Mutating a minibinder against an ESAT-6-like protein from Nocardioides

The target is an ESAT-6-like protein from Nocardioides. Its binding site runs along two helices and the loop joining them.

Target sequence: MSNGTISVSHGDIEAQAKNLANIKNQLEGILQAAKSQVDSLRDSGGFKSSAGDSFNVTYQDWTQANLKSVGLLEEMSHYLTKASGAFAEIDNAYTIK

Starting minibinder, 87 residues: MSSSSRLDRLVDEHFRPMARMLDAMAEYIDSADDPEALAKKKPPLRRLLSLFDRIVDLLFELKDPRAERRYRRFKRRVRELRARLDS

Backbone model:
């Protein structure tokens, strides 16, 4: 039975790498749009309340968390891309011969 | 520890600052003493809530099996706060 057999192909790994890169790119775009909205909140005035100050501090923390998330997603994507290339080289060696 | 555990931590660490931002928005709305200033802030607040909604969907695509309760809880909070902006 093939139960418990690990089946890994460079195509599956490459698809995962592309998915992570796509998620990273979308997150970056959303972060830029979010910055535009936060700037608009500040420009409209009256955001100098205690709740506004708390929002601004929390936004800074959120930005740092997002930068870490982007970095991790990019790192994981690059790692899977390298792994996909290594599997492709092995497949070619066995198939050609 | 597995790479699935690192993704769980990523999702969890991301949700906490987002939840605090929702709390700060709610406090601002509740404490506003100038209706015209609040009215000017509603459009960017609604757009920001939509962006948070997209981020949550995007994080859920990482297929973390523990994220479903966080996903549903966050979505409910966004809906509730959006309804307060539209009322």
């Amino acid at each position: 039975m093939s139960n418990g057999t690990i089946s890994v192909s460079h195509g599956d790994i490459e698809a995962q790498a592309k998915n992570l890169a796509n998620i990273k790119n979308q997150l970056e775009g959303i972060l830029q749009a979010a910055k535009s909205q936060v700037d608009s909140l500040r420009d409209s005035g009256g955001f100098k309340s205690s709740a506004g100050d708390s929002f601004n501090v929390t936004y800074q923390d959120w930005t740092q968390a997002n930068l870490k998330s982007v970095g991790l997603l990019e790192e994981m994507s690059h790692y899977l891309t390298k792994a996909s290339g290594a599997f492709a080289e092995i497949d070619n060696a066995y198939t050609i011969k | 520890m597995s790479s699935s555990s690192r993704l769980d931590r990523l999702v969890d660490e991301h949700f906490r600052p987002m939840a605090r931002m929702l709390d700060a928005m709610a406090e601002y709305i509740d404490s506003a003493d100038d209706p015209e200033a609040l009215a000017k802030k509603k459009p960017p607040l609604r757009r920001l809530l939509s962006l948070f909604d997209r981020i949550v969907d995007l994080l859920f695509e990482l297929k973390d099996p523990r994220a479903e309760r966080r996903y549903r809880r966050f979505k409910r909070r966004v809906r509730e706060l959006r309804a307060r902006l539209d009322s």

One target helix presents Ile23, Leu27, Ile30, Ala34 and Leu41, mainly to binder helix 2. The other presents Phe55, Trp62, Asn66, Leu72 and Met76, mainly to binder helix 1, and the target's loop adds Phe47. All structures and binding outcomes here are computed predictions, with no measurements behind them. Each round mutates the current lead, initially the starting design, and is judged against it.

In round 1, assuming the binder acquires L10Q, the complex is predicted to be about as stable as before. Leu10, in binder helix 1, rests against target Ser69 and Leu72. Glutamine keeps both contacts, reaches target Lys68, and hydrogen bonds to Ser69 and the Ala65 backbone. The new bonds may only repay the cost of taking an amide out of water. The mutation is not kept.

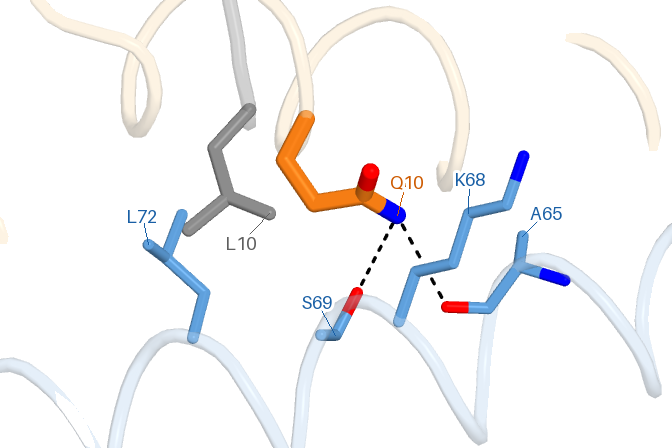
L10Q, with the old side chain in gray, the new one in orange, and target Ala65, Lys68, Ser69 and Leu72 in blue. These views use one predicted model apiece and draw its polar contacts as dashes; the discussion ignores those that don't recur across predictions.

Applied in round 2, E27A is predicted to be neutral for binding. Glutamate and alanine both merely graze target Ala51 from helix 1, so the negative charge seems to contribute little. The lead is unchanged.

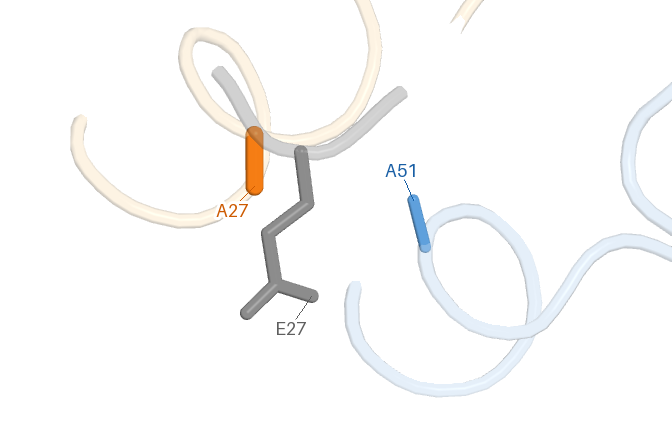
E27A beside target Ala51.

Round 3 tests L7F, with no effect on affinity expected. Near the start of helix 1, leucine touches target Met76, and phenylalanine extends to Leu73 as well. Elsewhere, binder Pro44 loses target Ser40. The larger hydrophobic group brings no evident net gain, and leucine stays.

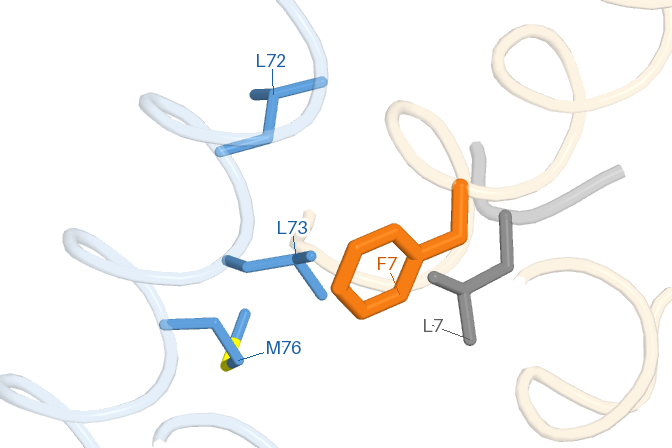
L7F with target Leu72, Leu73 and Met76.

With Y28F in round 4, the modelled complex is about as stable as before. Without its hydroxyl, this helix 1 ring still meets target Phe47 and adds Ala51 and Gly52. Binder Lys41, however, loses target Phe47 and its hydrogen bond to the target's Leu41 backbone. These changes may cancel, and tyrosine is retained.

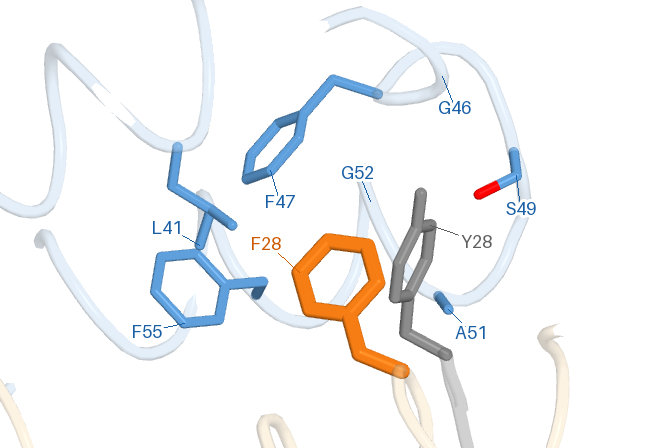
Y28F among target residues including Phe47, Ala51, Gly52 and Phe55.

In round 5, H14S is predicted to be beneficial for binding. His14, in binder helix 1, lies against target Trp62 and Asn66 and hydrogen bonds to the latter. Serine keeps the bond without the packing. Binder Ser3 now reaches target Met76, and binder Leu7 gains target Leu72 and Leu73, although binder Leu10 loses target Ser69 and binder Lys41 loses a backbone bond. The smaller side chain may let the start of the helix settle closer. The H14S design becomes the current lead.

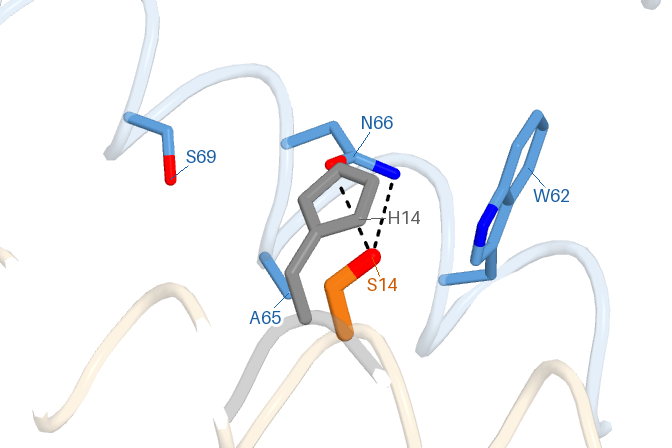
H14S with target Trp62, Ala65, Asn66 and Ser69.

The expected effect of K41H/L62A on affinity, in round 6, is detrimental. Both positions lie in helix 2. Lysine touches target Leu41 and Phe47 and bonds to the backbone of Ser44 and Gly46, whereas histidine keeps a bond to Ser44 but loses Phe47 and the Gly46 bond. Alanine largely withdraws from target Ile23 and Leu73, which leucine covered. Either a looser hold on the loop or lost hydrophobic burial could be responsible, and the pair is discarded.

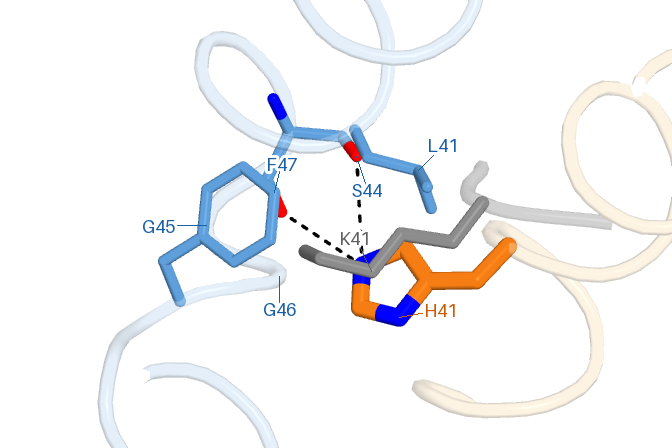
K41H with target Leu41, Ser44, Gly45, Gly46 and Phe47.

If the binder takes on Y28H, in round 7, the predicted stability of the complex is about the same. Histidine meets target Phe47 as tyrosine does, suggesting that a smaller, more polar ring suffices. Target Phe47 also gains binder Met25 as a partner while losing binder Lys41. The lead keeps tyrosine.

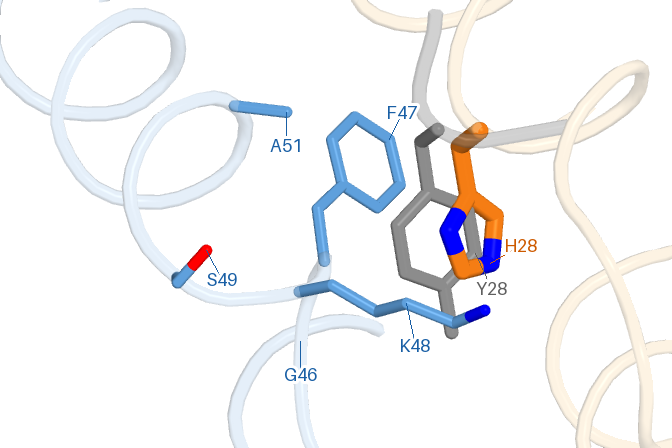
Y28H near target Gly46, Phe47, Lys48, Ser49 and Ala51.

Applied in round 8, I55Y is computed to be neutral for binding. Tyrosine preserves this helix 2 position's contacts with target Leu27, Ile30 and Trp62 and extends to Asn66. Binder Ser14 meanwhile loses its hydrogen bond to that asparagine, so one interaction may simply replace another. The mutation is not adopted.

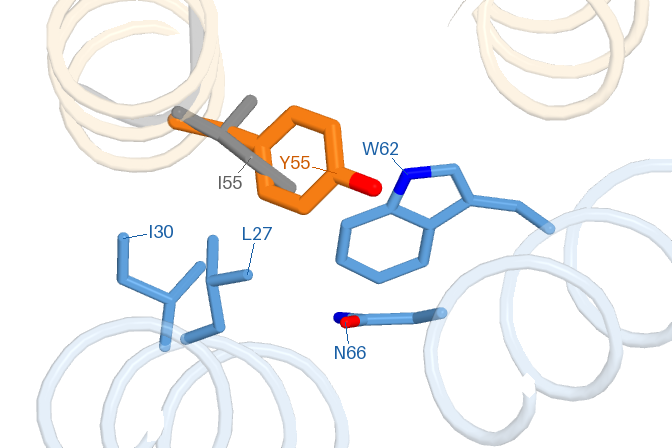
I55Y with target Leu27, Ile30, Trp62 and Asn66.

For M25W/I55V in round 9, no effect on affinity is expected. In helix 1, tryptophan keeps methionine's contact with target Phe55 and adds Phe47. In helix 2, the shorter valine holds target Leu27 and Ile30 but releases Trp62, which gains a hydrogen bond with binder Ser14. Gains and losses may balance, and neither mutation is carried forward.

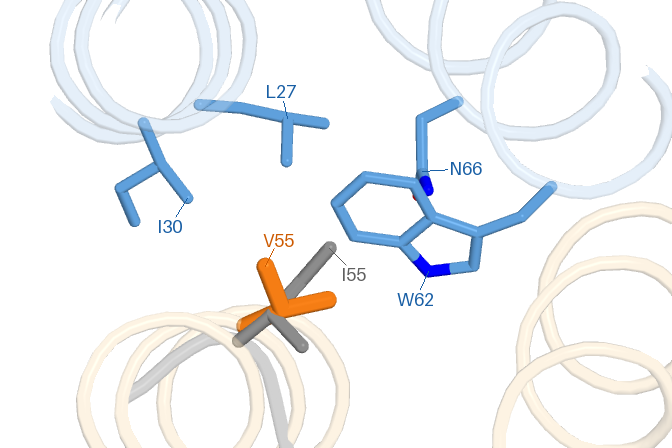
I55V with target Leu27, Ile30, Trp62 and Asn66.

Assuming the binder acquires L51F/L58N in round 10, the complex is predicted to be far less stable. Both sit in helix 2. Phenylalanine retains target Ile30, Ala33 and Ala34 and adds Gln37, while asparagine gives up target Ile23 and Gln26, keeping only Leu27. Helix 1 also loses contacts with target Lys68, Leu72 and Met76. The ring may wedge the partners apart, or the amide may suit its hydrophobic surroundings poorly. Both are dropped.

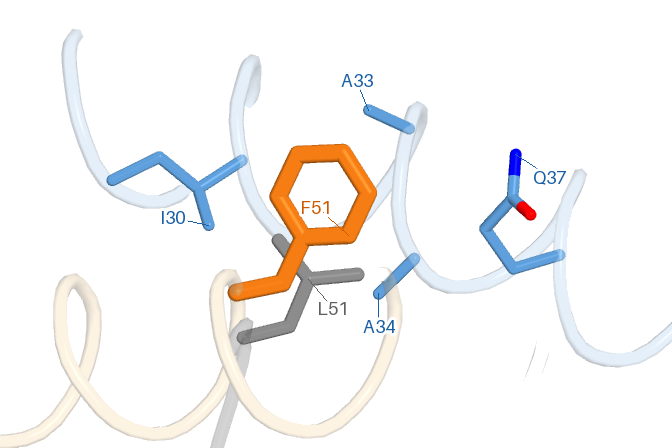
L51F with target Ile30, Ala33, Ala34 and Gln37.

In round 11, P17I is predicted to be strongly detrimental to binding. Proline and isoleucine both touch target Asp61 and Trp62 from helix 1, so the local contacts do not explain the result. Farther away, binder Ser14 loses its bond to target Asn66, binder Tyr28 shifts from target Phe47 to Gly46 and Ala51, and binder Lys41 loses its bond to the target's Ser44 backbone. The beta-branched side chain may alter how the helix sits. Proline stays.

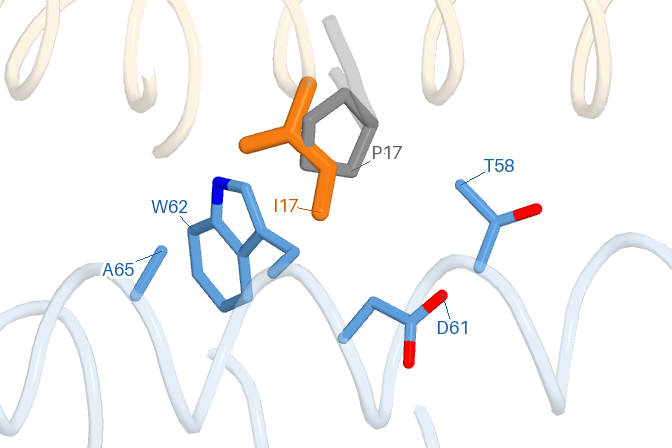
P17I with target Thr58, Asp61, Trp62 and Ala65.

The computed effect of L10Q/P17L on affinity, in round 12, is beneficial. Binder Gln10 keeps target Lys68 but leaves Leu72, while binder Leu17 adds target Thr58 to Asp61 and Trp62. Along the same helix, Ser3 gains a hydrogen bond to target Glu75, Leu7 meets target Ser69, and Glu13 meets target Ala65. Leucine suits a helix better than proline and branches farther from the backbone than isoleucine, which could explain the contrast with P17I. L10Q alone was neutral, but that was before H14S, so neither mutation can take sole credit. Both enter the current lead.

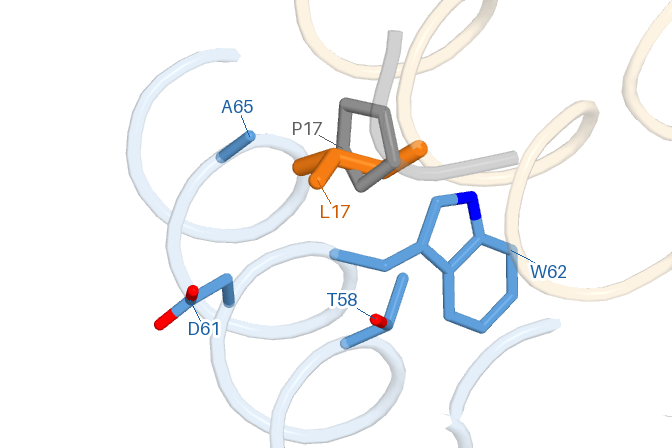
P17L with target Thr58, Asp61, Trp62 and Ala65.

With E13R in round 13, the complex is expected to be as stable as before. Arginine keeps the helix 1 contact with target Ala65 and adds a hydrogen bond to the Asp61 backbone. Ordering such a flexible side chain may cost what the bond provides. The lead is unchanged.

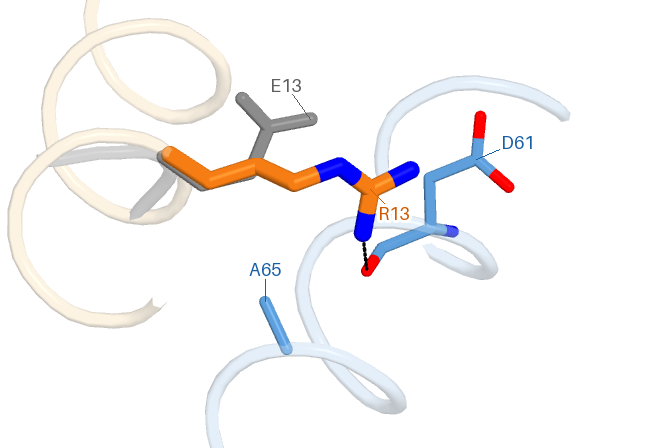
E13R beside target Asp61 and Ala65.

Applied in round 14, A24I is predicted to be neutral for binding. Alanine in helix 1 touches target Phe55, and isoleucine also reaches Phe47 and Ser54. Binder Glu27 loses target Ala51 and binder Leu48 loses target Gln37, perhaps offsetting the added burial. Alanine is retained.

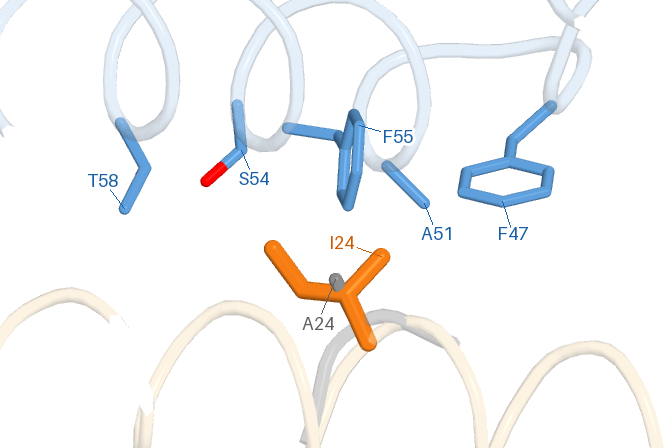
A24I with target Phe47, Ala51, Ser54, Phe55 and Thr58.

Round 15 tests M21I/L51A, and the expected effect on affinity is detrimental. In helix 1, isoleucine keeps methionine's contacts with target Phe55, Thr58, Tyr59 and Trp62. In helix 2, alanine retains target Ala34 but cannot reach Ile30 or Ala33. That lost packing is the more visible explanation, although a poorer fit of isoleucine among the aromatic rings cannot be excluded. The pair is rejected.

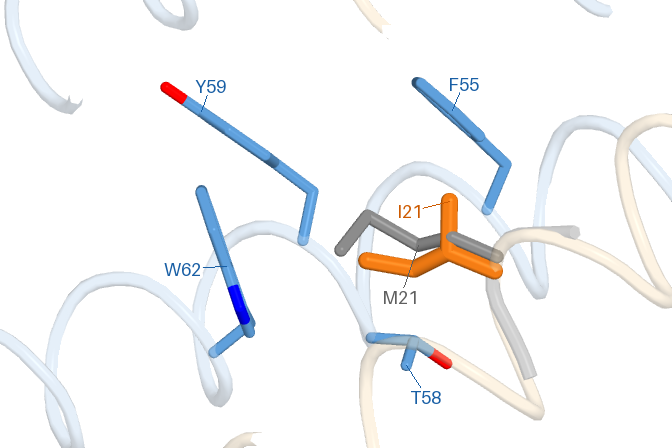
M21I with target Phe55, Thr58, Tyr59 and Trp62.

If the binder takes on L48V/F52Y, in round 16, the complex is predicted to be much less stable. In the lead's helix 2, Leu48 nestles against target Ala34, Gln37 and Val38, and binder Phe52 meets target Trp62. The mutant cannot be placed reliably on the target, so its contacts are unknown. Valine shortens a hydrophobic side chain and tyrosine may bury a hydroxyl, either of which could disturb the middle of the interface. Neither is kept.

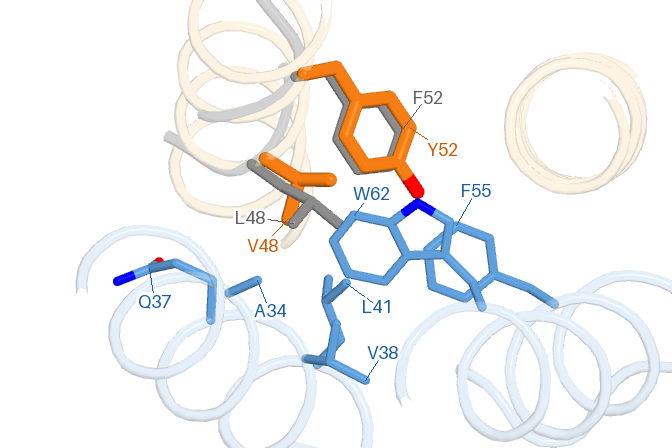
L48V/F52Y with target Ala34, Gln37, Val38, Leu41, Phe55 and Trp62.

In round 17, R20Y is predicted to be neutral for binding. Arginine and tyrosine each only brush target Thr58 from helix 1, which may be why exchanging a charge for a ring matters little. The lead stands.

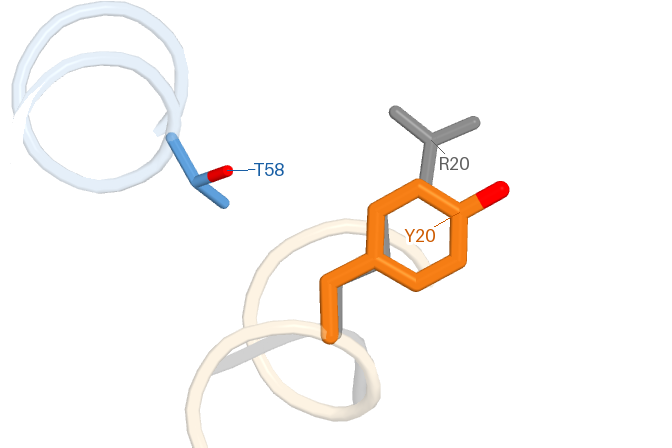
R20Y beside target Thr58.

For K40G in round 18, no effect on affinity is expected. Neither lysine nor glycine at this helix 2 position engages the target consistently, so the interface seems to have little to lose. Lysine remains.

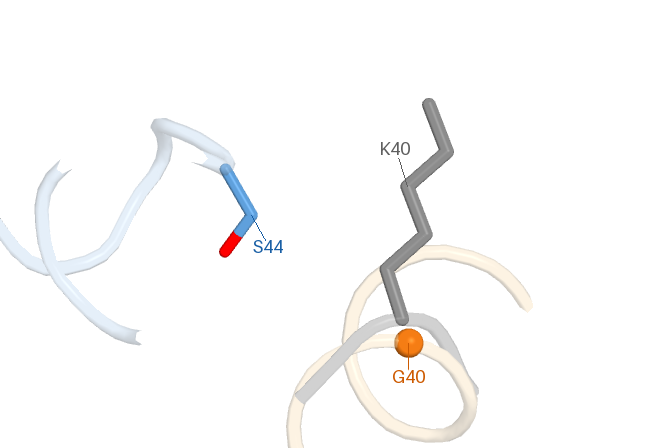
K40G with target Ser44.

Assuming the binder acquires M25Y/L51F in round 19, the modelled complex is far less stable. Tyrosine in helix 1 retains little of methionine's contact with target Phe55. Phenylalanine again adds target Gln37 to leucine's partners, while binder Pro44 loses target Gln37 and Ser40. Both designs containing L51F fare badly, which suggests crowding, but the mutation is never tested alone. The pair is discarded.

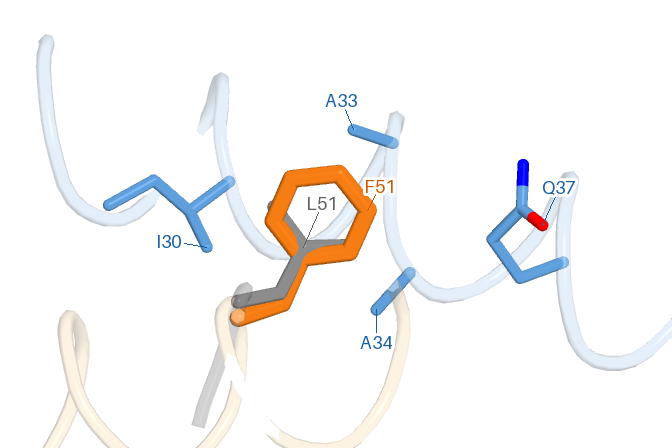
L51F against target Ile30, Ala33, Ala34 and Gln37.

The best design overall is the round 12 lead, L10Q/H14S/P17L. It is predicted to bind better than the starting design, and its interface is modelled with confidence.

Final sequence: MSSSSRLDRQVDESFRLMARMLDAMAEYIDSADDPEALAKKKPPLRRLLSLFDRIVDLLFELKDPRAERRYRRFKRRVRELRARLDS

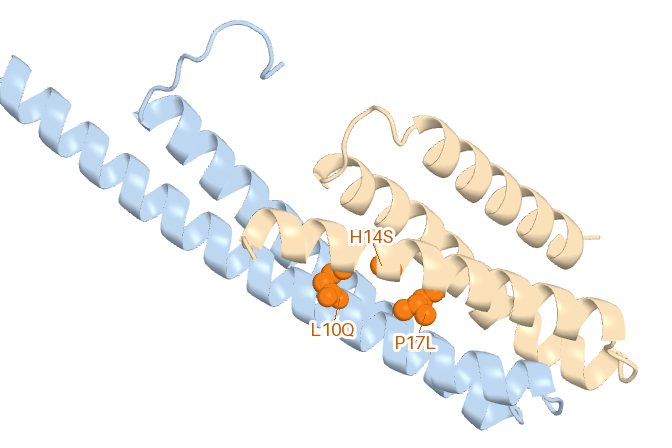
The whole final complex, with the target in pale blue, the binder in pale orange, and the side chains changed by L10Q/H14S/P17L as orange spheres.

The predictions favor a binder that covers this target's hydrophobic surface with closely fitted side chains from two helices. Binder Leu17, Met18, Met21, Phe52 and Ile55 surround target Trp62, and binder Leu7 covers target Leu72, Leu73 and Met76. On helix 1, the preferred choices are a small hydrogen-bonding serine at position 14, facing target Asn66, and leucine at 17, tested together with glutamine at 10. On helix 2, the predictions favor keeping leucines at 48, 51, 58 and 62, phenylalanine at 52, and lysine at 41 against the target loop, although this evidence comes from paired mutations.

The predictions argue against isoleucine at binder position 17 and, less directly, against shortening those helix 2 leucines, making them polar, or placing a bulky ring at 51. Binder positions 13, 20, 24, 27, 28 and 40 tolerate the replacements tried, and larger side chains at 7, 24 or 55 add contacts with no predicted gain. Added bulk or an extra hydrogen bond appears to matter less than how well both helices sit on the target.